Client: What is the target, and how does the starting nanobody sit on it?

Consultant: The target is bacterial SsrA-binding protein: MSSLAENKKAHFDYEILEIFEAGLVLEGHEVKSIKSGKSSIQGAYAIIRGNEAYVLGMHVPPYQTANTPHNYDPDRTRKLLLTKKEISYLTGKTAEKGLTLVPLQVYTKHGLCKLSLGLGKGKKTTDKRQTIKARESKRSVDRTLKGNIPE

The starting nanobody is: EVQLVESGGGLVQAGDSLRLSCTASGRILAYASVAWFRQAPGKEREFVSVINRSDGSTDYADSVRGRFSISADSAKNTVYLQMNSLKPEDTAVYYCAVSRLYLDAATVQRSRFDHWGQGTQVTVSS

Predicted complex (target, then binder):
């Protein structure tokens, strides 16, 4: 089974313009958890900072308590693997107003976990709640980056 | 805002080969996979084959595995279905469709396909 998680709400919230495939930098116990089908990308988003890509809000629960680091954060920021060309392109695109990089699907290829990313535009038909949520998500991303970027 | 056009259907005899084409125009980069489906009169539409854009990986329905081959020419924005050793039960209207998801035969039946072509008729006589 190749498809492990989907972000179905993303297609409601965004007009997806282009799709990219990213690798995920994961620890061994996280790979096992994801492959068991337990991960979630609902509400997750991706960012480009310092010529690197990250996903925030991806949830990966512990696979087995005994084999999970004591201070493991299931919602930790995770580094994404994209080509240098893709990073450069997406840096420019995500700097444009109204464009967001949203995870769409977690799947496997040859045993490796992959994350598809949609470059999406917020839909024109909005209510106050959807508009406020998009602005609050952007502010949360900026705060998270200052505190959570892996070194 | 993607447009899909199938071509290459026709009337052939059992044992013959036929190649279908699905040509896409518009915002094709917004989709991760292309699939072929078919529908015979009075029957439900069924999955035939899928190809994923990211790596060219393919999968097939069991009824066509070994006889049909799906491929892509990204320069022409075209996906092909090579159908060999055709049987009368392959008679159907063949449709191509696009999905935003990376798919295989196990996931394709539960997946949403955003756009469909108009279809091309394949008729295999005994």
């Amino acid at each position: 089974m190749s498809s492990l998680a989907e972000n179905k709400k993303a297609h409601f919230d965004y007009e997806i313009l282009e799709i990219f495939e990213a690798g995920l930098v994961l620890e061994g116990h996280e790979v096992k958890s994801i492959k068991s089908g337990k991960s979630s990308i609902q509400g997750a988003y991706a960012i480009i900072r310092g010529n690197e890509a990250y996903v925030l809000g991806m949830h990966v629960p512990p696979y087995q308590t005994a084999n999970t680091p004591h201070n493991y954060d299931p919602d930790r920021t995770r580094k994404l693997l994209l080509t240098k060309k893709e990073i450069s392109y997406l840096t420019g695109k995500t700097a444009e107003k109204g464009l967001t990089l949203v995870p769409l699907q977690v799947y496997t290829k040859h045993g490796l976990c992959k994350l598809s990313l949609g470059l999406g535009k917020g839909k024109k038909t909005t209510d106050k709640r959807q508009t406020i949520k998009a602005r609050e998500s952007k502010r949360s991303v900026d705060r998270t980056l200052k505190g959570n970027i892996p070194e | 805002e993607v447009q899909l056009v199938e071509s290459g259907g026709g009337l052939v005899q059992a044992g013959d080969s036929l190649r279908l084409s699905c040509t896409a125009s518009g915002r094709i980069l917004a989709y991760a996979s292309v699939a072929w489906f078919r529908q015979a009169p009075g029957k439900e539409r069924e999955f035939v084959s899928v190809i994923n854009r990211s790596d060219g990986s393919t999968d097939y329905a069991d009824s066509v595995r070994g006889r049909f081959s799906i491929s892509a020419d990204s320069a022409k924005n075209t996906v092909y279905l090579q159908m060999n050793s055709l049987k009368p039960e392959d008679t159907a209207v063949y449709y191509c469709a696009v999905s935003r998801l990376y798919l295989d035969a196990a996931t394709v039946q539960r997946s949403r396909f955003d756009h469909w072509g108009q279809g091309t008729q394949v008729t295999v006589s005994s």

Every structure and outcome here is computed, with no binding measurements behind it. Numbering is sequential along each chain, not by an antibody scheme.

In CDR1, binder Arg27 forms a salt bridge with target Glu15 and, like Ala30, rests on Leu17, while binder Leu29 pairs its backbone with target Ile19. CDR2 reaches target Glu21 and Lys109. CDR3 spans target Glu6, His11, Ile16, Ile19, Gln105, Tyr107 and Lys109. This design is the first template, the running best against which variants are compared.

Client: What do S54Y, D55S and Y102F do together? Binder Ser54 hydrogen-bonds to target Glu21, Asp55 pairs with Lys109, and Tyr102 lies against Tyr107 and Lys109, its backbone bonded to Gln105.

Consultant: The variant ranks higher and becomes the template. Tyr54 packs against target Phe20, Glu21 and Glu86, hydrogen-bonding to Glu86 and the Glu21 backbone. Phe102 keeps the backbone bond and settles among target Ile19, Phe20, Glu21, Tyr107 and Ser116. Binder Thr107 gains contact with target Met1. The extra packing probably outweighs the salt bridge that Ser55 gives up, though no single mutation can take the credit.

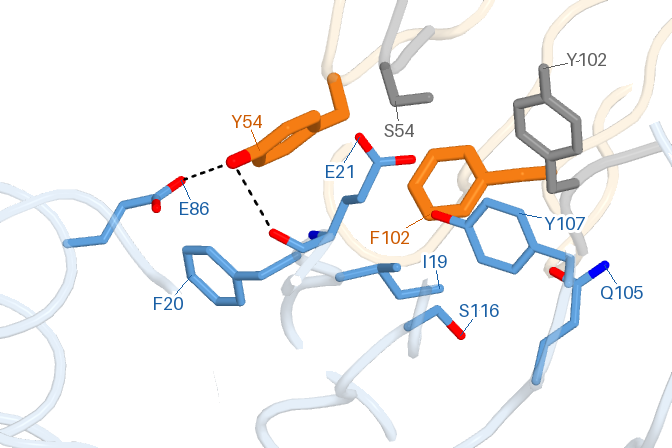
Y102F and S54Y, with old side chains gray and new ones orange, beside target Ile19, Phe20, Glu21, Glu86 and Tyr107 in blue. In every panel, a dashed line is a polar contact in that particular model; the text follows the consensus of the predictions, so the two can differ.

Client: And R100Q? In this template, binder Arg100 packs against and hydrogen-bonds to target His11.

Consultant: It ranks far lower, and no reliable pose emerges. Glutamine is shorter and uncharged, so this template may depend on arginine's reach or charge, but there are no contacts to confirm that.

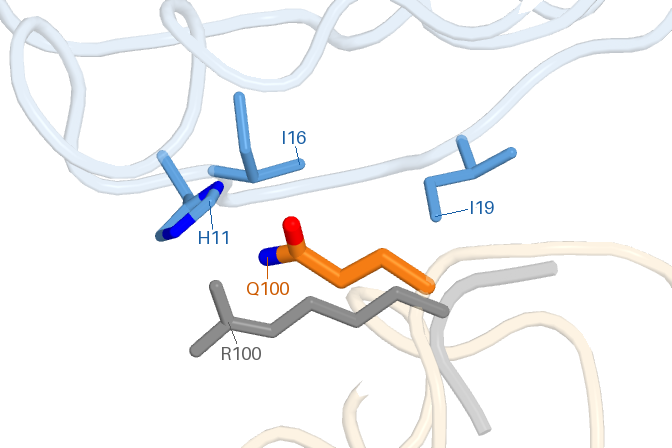
R100Q with target His11, Ile16 and Ile19.

Client: What about L29F, R100E and D104T? Besides Arg100's hold on target His11, these involve binder Leu29, against Glu18 and Ile19, and Asp104, bonded to the Met1 backbone.

Consultant: This also ranks far lower, without a trustworthy pose. Reversing the charge at 100 near an acidic stretch of the target could hurt, but so could either other mutation.

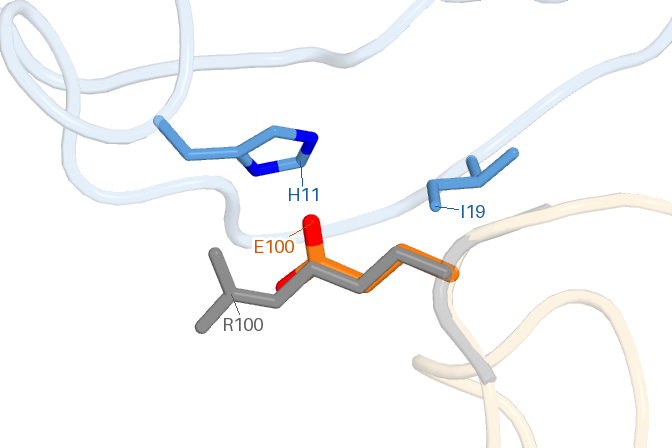
R100E, overlaid on the template's pose, with target His11 and Ile19.

Client: How does R112K fare, where binder Arg112 forms a salt bridge with target Glu6?

Consultant: It ranks lower. Lysine keeps the bridge, while binder Phe102 loses contact with target Phe20. Arginine's broad, multiply hydrogen-bonding tip may hold the loop better than charge alone can.

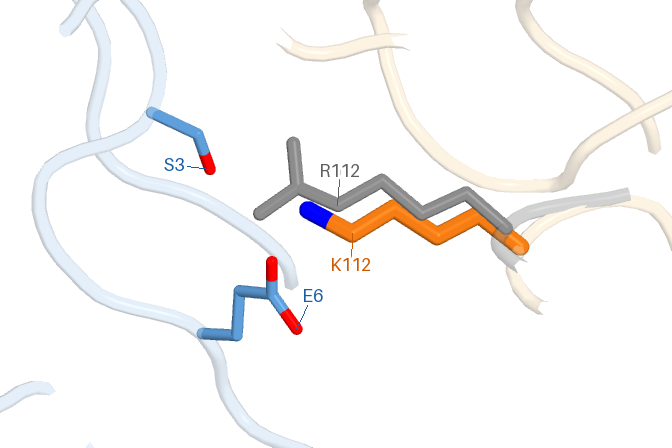
R112K with target Ser3 and Glu6.

Client: And L103D? Binder Leu103 only grazes target Met1.

Consultant: The variant ranks far lower. Aspartate grazes Met1 too, so the contacts don't explain it. Perhaps leucine supports the shape of CDR3.

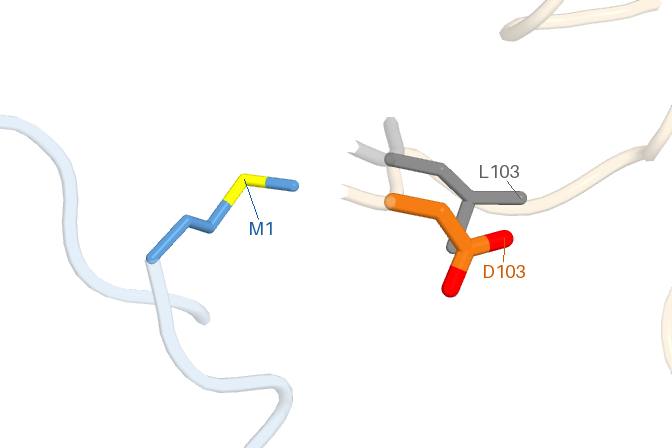
L103D with target Met1.

Client: Consider L29K, F102W, D104R and T107D. Binder Leu29 meets target Glu18 and Ile19, Phe102 sits by Ile19 and Tyr107, and Asp104 and Thr107 lie on the target's N-terminus.

Consultant: Together they rank far lower and leave the pose uncertain. Tryptophan may be too bulky, or the altered charges may unsettle the loops; the effects can't be separated.

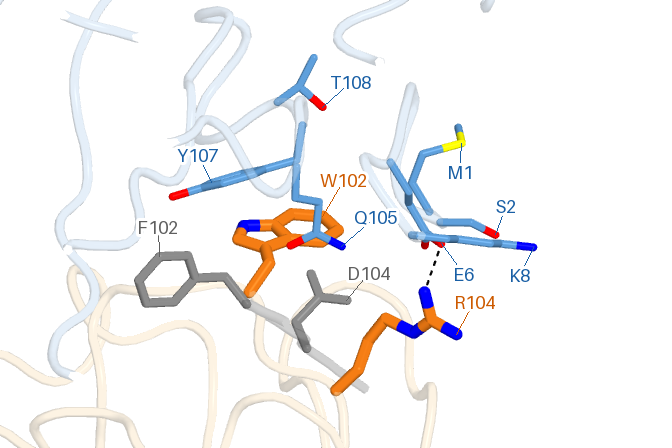
F102W and D104R with target Met1, Ser2, Glu6, Gln105 and Tyr107.

Client: What of S55D, R100Q, A106T and D114E? Binder Ser55 brushes target Lys109, Arg100 holds His11, Ala106 brushes Met1, and Asp114 has no lasting contact.

Consultant: This set ranks higher and is the new template. Asp55 restores the salt bridge to target Lys109, and Thr106 hydrogen-bonds to the Met1 backbone. Gln100 keeps the His11 contacts and adds Ile19. Glu114 makes no steady contact, and binder Phe102 loses target Phe20. Since R100Q alone ranks far lower, its effect seems to depend on its companions, whose new polar contacts may compensate.

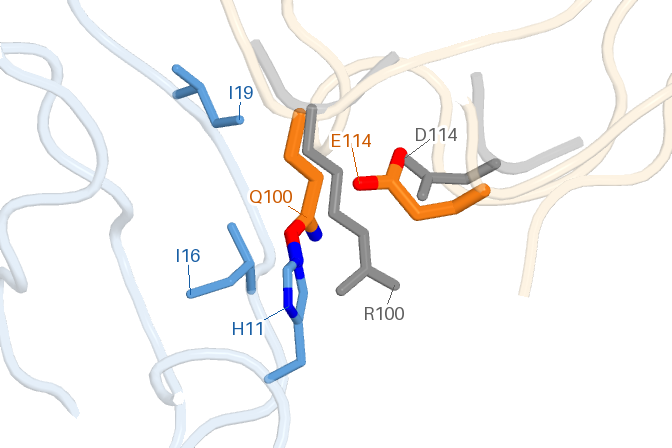
R100Q and D114E with target His11, Ile16 and Ile19.

Client: How about Y54D, F102L, L103F and D104T? Binder Tyr54 engages target Phe20, Glu21 and Glu86, Phe102 packs on Ile19, Tyr107 and Ser116, Leu103 grazes Met1, and Asp104 bonds to it.

Consultant: They rank far lower, with no dependable placement. Two packed rings disappear, and Asp54 would face the target's glutamates, both plausible costs.

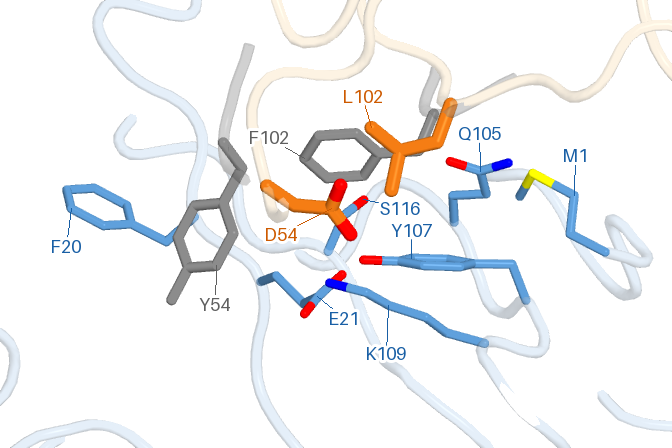
F102L and Y54D, overlaid on the template's pose, with target Phe20, Glu21, Gln105 and Tyr107.

Client: And Y31L, D104Y and T106I? Binder Tyr31 skims target Ile19, while Asp104 and Thr106 hydrogen-bond to the Met1 backbone.

Consultant: The result ranks far lower and gives no convincing pose. Isoleucine's side chain cannot hydrogen-bond and tyrosine is much larger than aspartate, so the hold on Met1 may be lost.

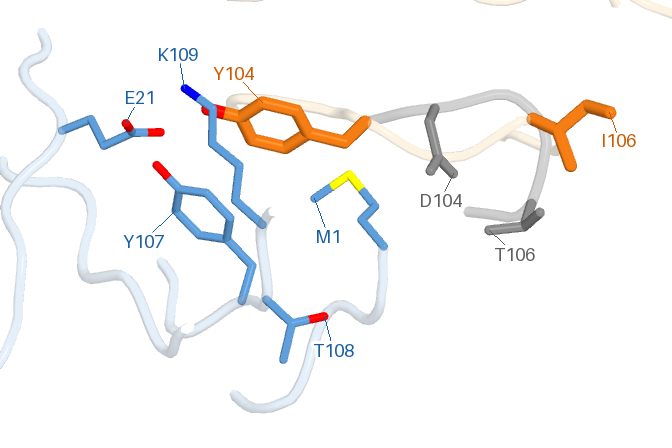
D104Y and T106I, overlaid on the template's pose, with target Met1, Tyr107 and Lys109.

Client: What happens with L29Y, D55S, F102V and T107S? Binder Leu29 rests on target Glu18, Asp55 pairs with Lys109, Phe102 packs around Tyr107, and Thr107 touches Met1.

Consultant: That variant ranks far lower, its position unresolved. Valine likely underfills the space the ring occupies. Ser55 appears in an earlier template, so it seems unlikely to be the whole cause.

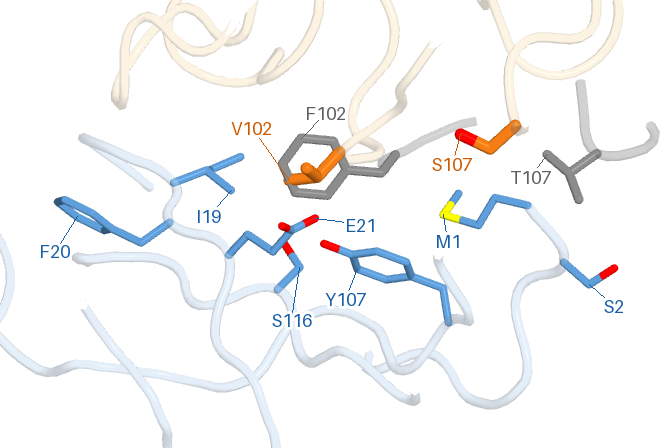
F102V and T107S with target Met1, Ser2, Ile19, Tyr107 and Ser116.

Client: And R27V, Y54N, D104V and R112Y? Binder Arg27 lies on target Leu17, Tyr54 on Phe20 and Glu21, and Asp104 on Met1, while Arg112 pairs with Glu6.

Consultant: Again the ranking is far lower, with no credible pose. Every mutation replaces a contacting side chain, so the loss may be cumulative.

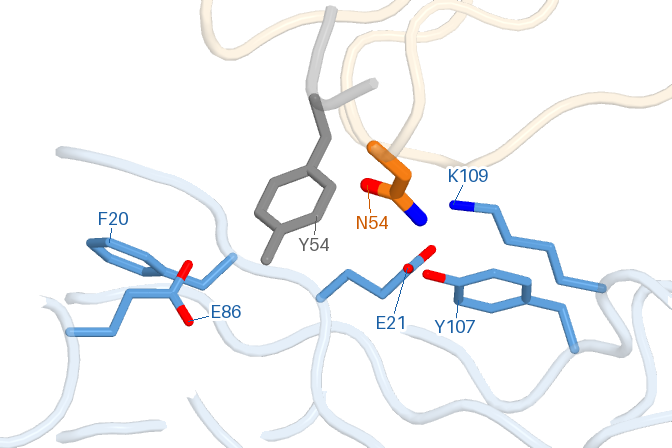
Y54N, overlaid on the template's pose, with target Phe20, Glu21 and Glu86.

Client: What about R27W, L29N and E114N? Binder Arg27 touches target Leu17, Leu29 touches Glu18 and bonds to Ile19, and Glu114 has no steady partner.

Consultant: These rank far lower. Trp27 still lies on Leu17, Asn29 keeps the backbone bond but not the Glu18 packing, and Asn114 has no partner either. Binder Thr107 leaves target Met1. These modest shifts hardly account for so large a drop.

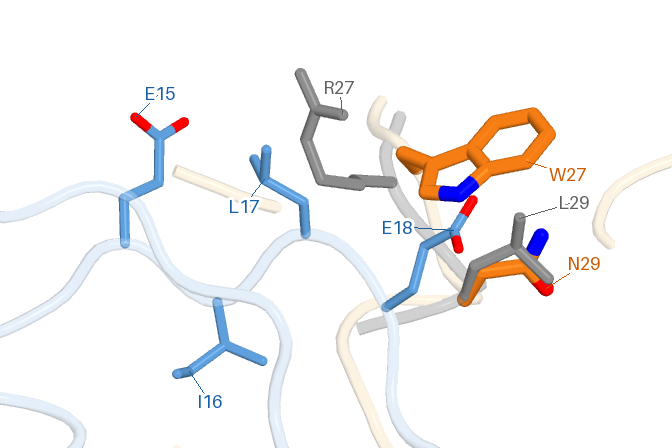
L29N and R27W with target Glu15, Leu17 and Glu18.

Client: Take R27L, L29R, D104A and T107K. Binder Arg27 and Leu29 rest on target Leu17 and Glu18, and Asp104 and Thr107 on Met1.

Consultant: The combination ranks far lower. Arg29 gains a salt bridge to target Glu18, but Leu27 only brushes Glu15 and Leu17. Binder Phe102 now touches target Met1, yet Ala104 and Thr106 make no hydrogen bond to it, and Lys107 has no steady contact. The new bridge apparently cannot offset those losses.

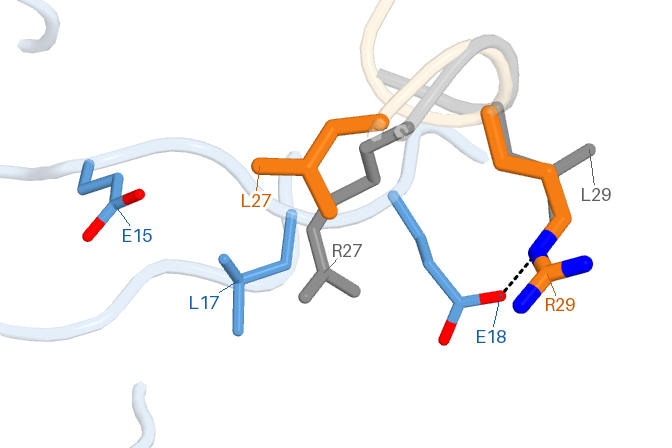
L29R and R27L, with the old binder overlaid on the new pose, beside target Glu15, Leu17 and Glu18.

Client: And Y31G, Y54H and R112K? Binder Tyr31 skims target Ile19, Tyr54 packs on Phe20 and bonds to Glu21 and Glu86, and Arg112 pairs with Glu6.

Consultant: The template stays, as this ranks far lower. Lys112 keeps its bridge and binder Glu114 reaches target His11, but His54 makes only glancing contact, without tyrosine's hydrogen bonds. Binder Leu29 loses its bond to target Ile19, and Ala30 and Ala32 lose their packing. Glycine may loosen CDR1, and R112K already ranks lower alone.

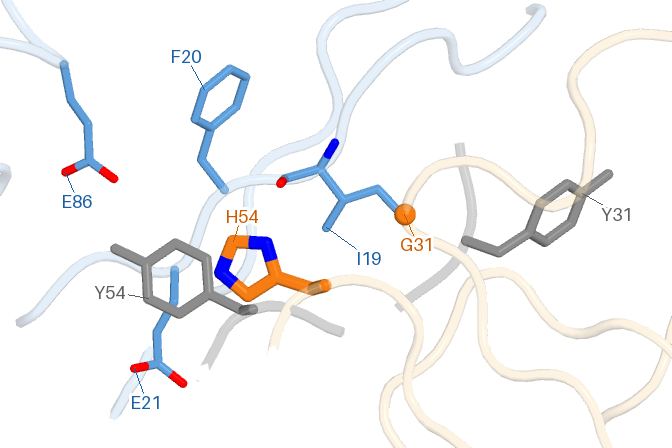
Y54H and Y31G with target Ile19, Phe20, Glu21 and Glu86.

Client: What does R53F do? Binder Arg53, in CDR2, has no stable target contact.

Consultant: It ranks higher and is carried forward. Phe53 has no steady contact either. Binder Arg27 gains a hydrogen bond to the target's Leu17 backbone, while Leu29 lets go of Glu18 and Ile19, and Gln100 leaves Ile19. The benefit is presumably indirect, perhaps through loop shape.

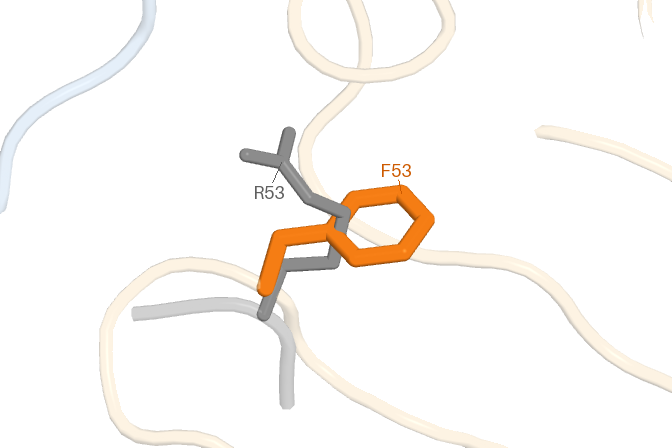
R53F, with no target residue near enough to draw.

Client: Which design is best overall?

Consultant: That one, which carries R53F, S54Y, R100Q, Y102F, A106T and D114E. It ranks far higher than the start, with a confidently predicted interface. Its sequence is: EVQLVESGGGLVQAGDSLRLSCTASGRILAYASVAWFRQAPGKEREFVSVINFYDGSTDYADSVRGRFSISADSAKNTVYLQMNSLKPEDTAVYYCAVSQLFLDATTVQRSRFEHWGQGTQVTVSS

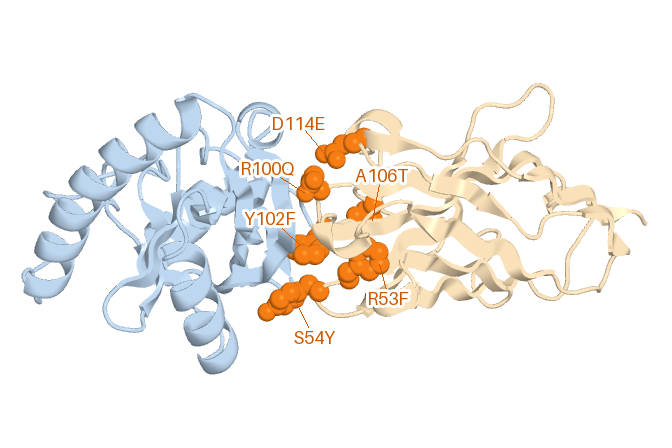
The final complex, with the target pale blue, the binder pale orange and side chains changed from the start as orange spheres.

Client: So what does this target want from a binder?

Consultant: The predictions favor two aromatic anchors: Tyr54, packing on target Phe20 and hydrogen-bonding to Glu21 and Glu86, and Phe102, against target Ile19, Tyr107 and Ser116, with a backbone bond to Gln105. They also favor Asp55 opposite target Lys109, Arg112 opposite Glu6, and small polar side chains at binder 104, 106 and 107 around Met1.

In the best model, binder Arg27 holds the target's Leu17 backbone, Ala32 meets Ile19, Gln100 meets Ile16, and Leu101 meets Glu6 and Gln105. Phenylalanine is favored over arginine at binder 53, despite making no steady contact.

The predictions argue against L103D, R112K, and R100Q without supporting mutations. Variants that shrink either anchor or replace binder Asp104 or Leu29 all rank far lower, though each carries other mutations, so those warnings are less certain.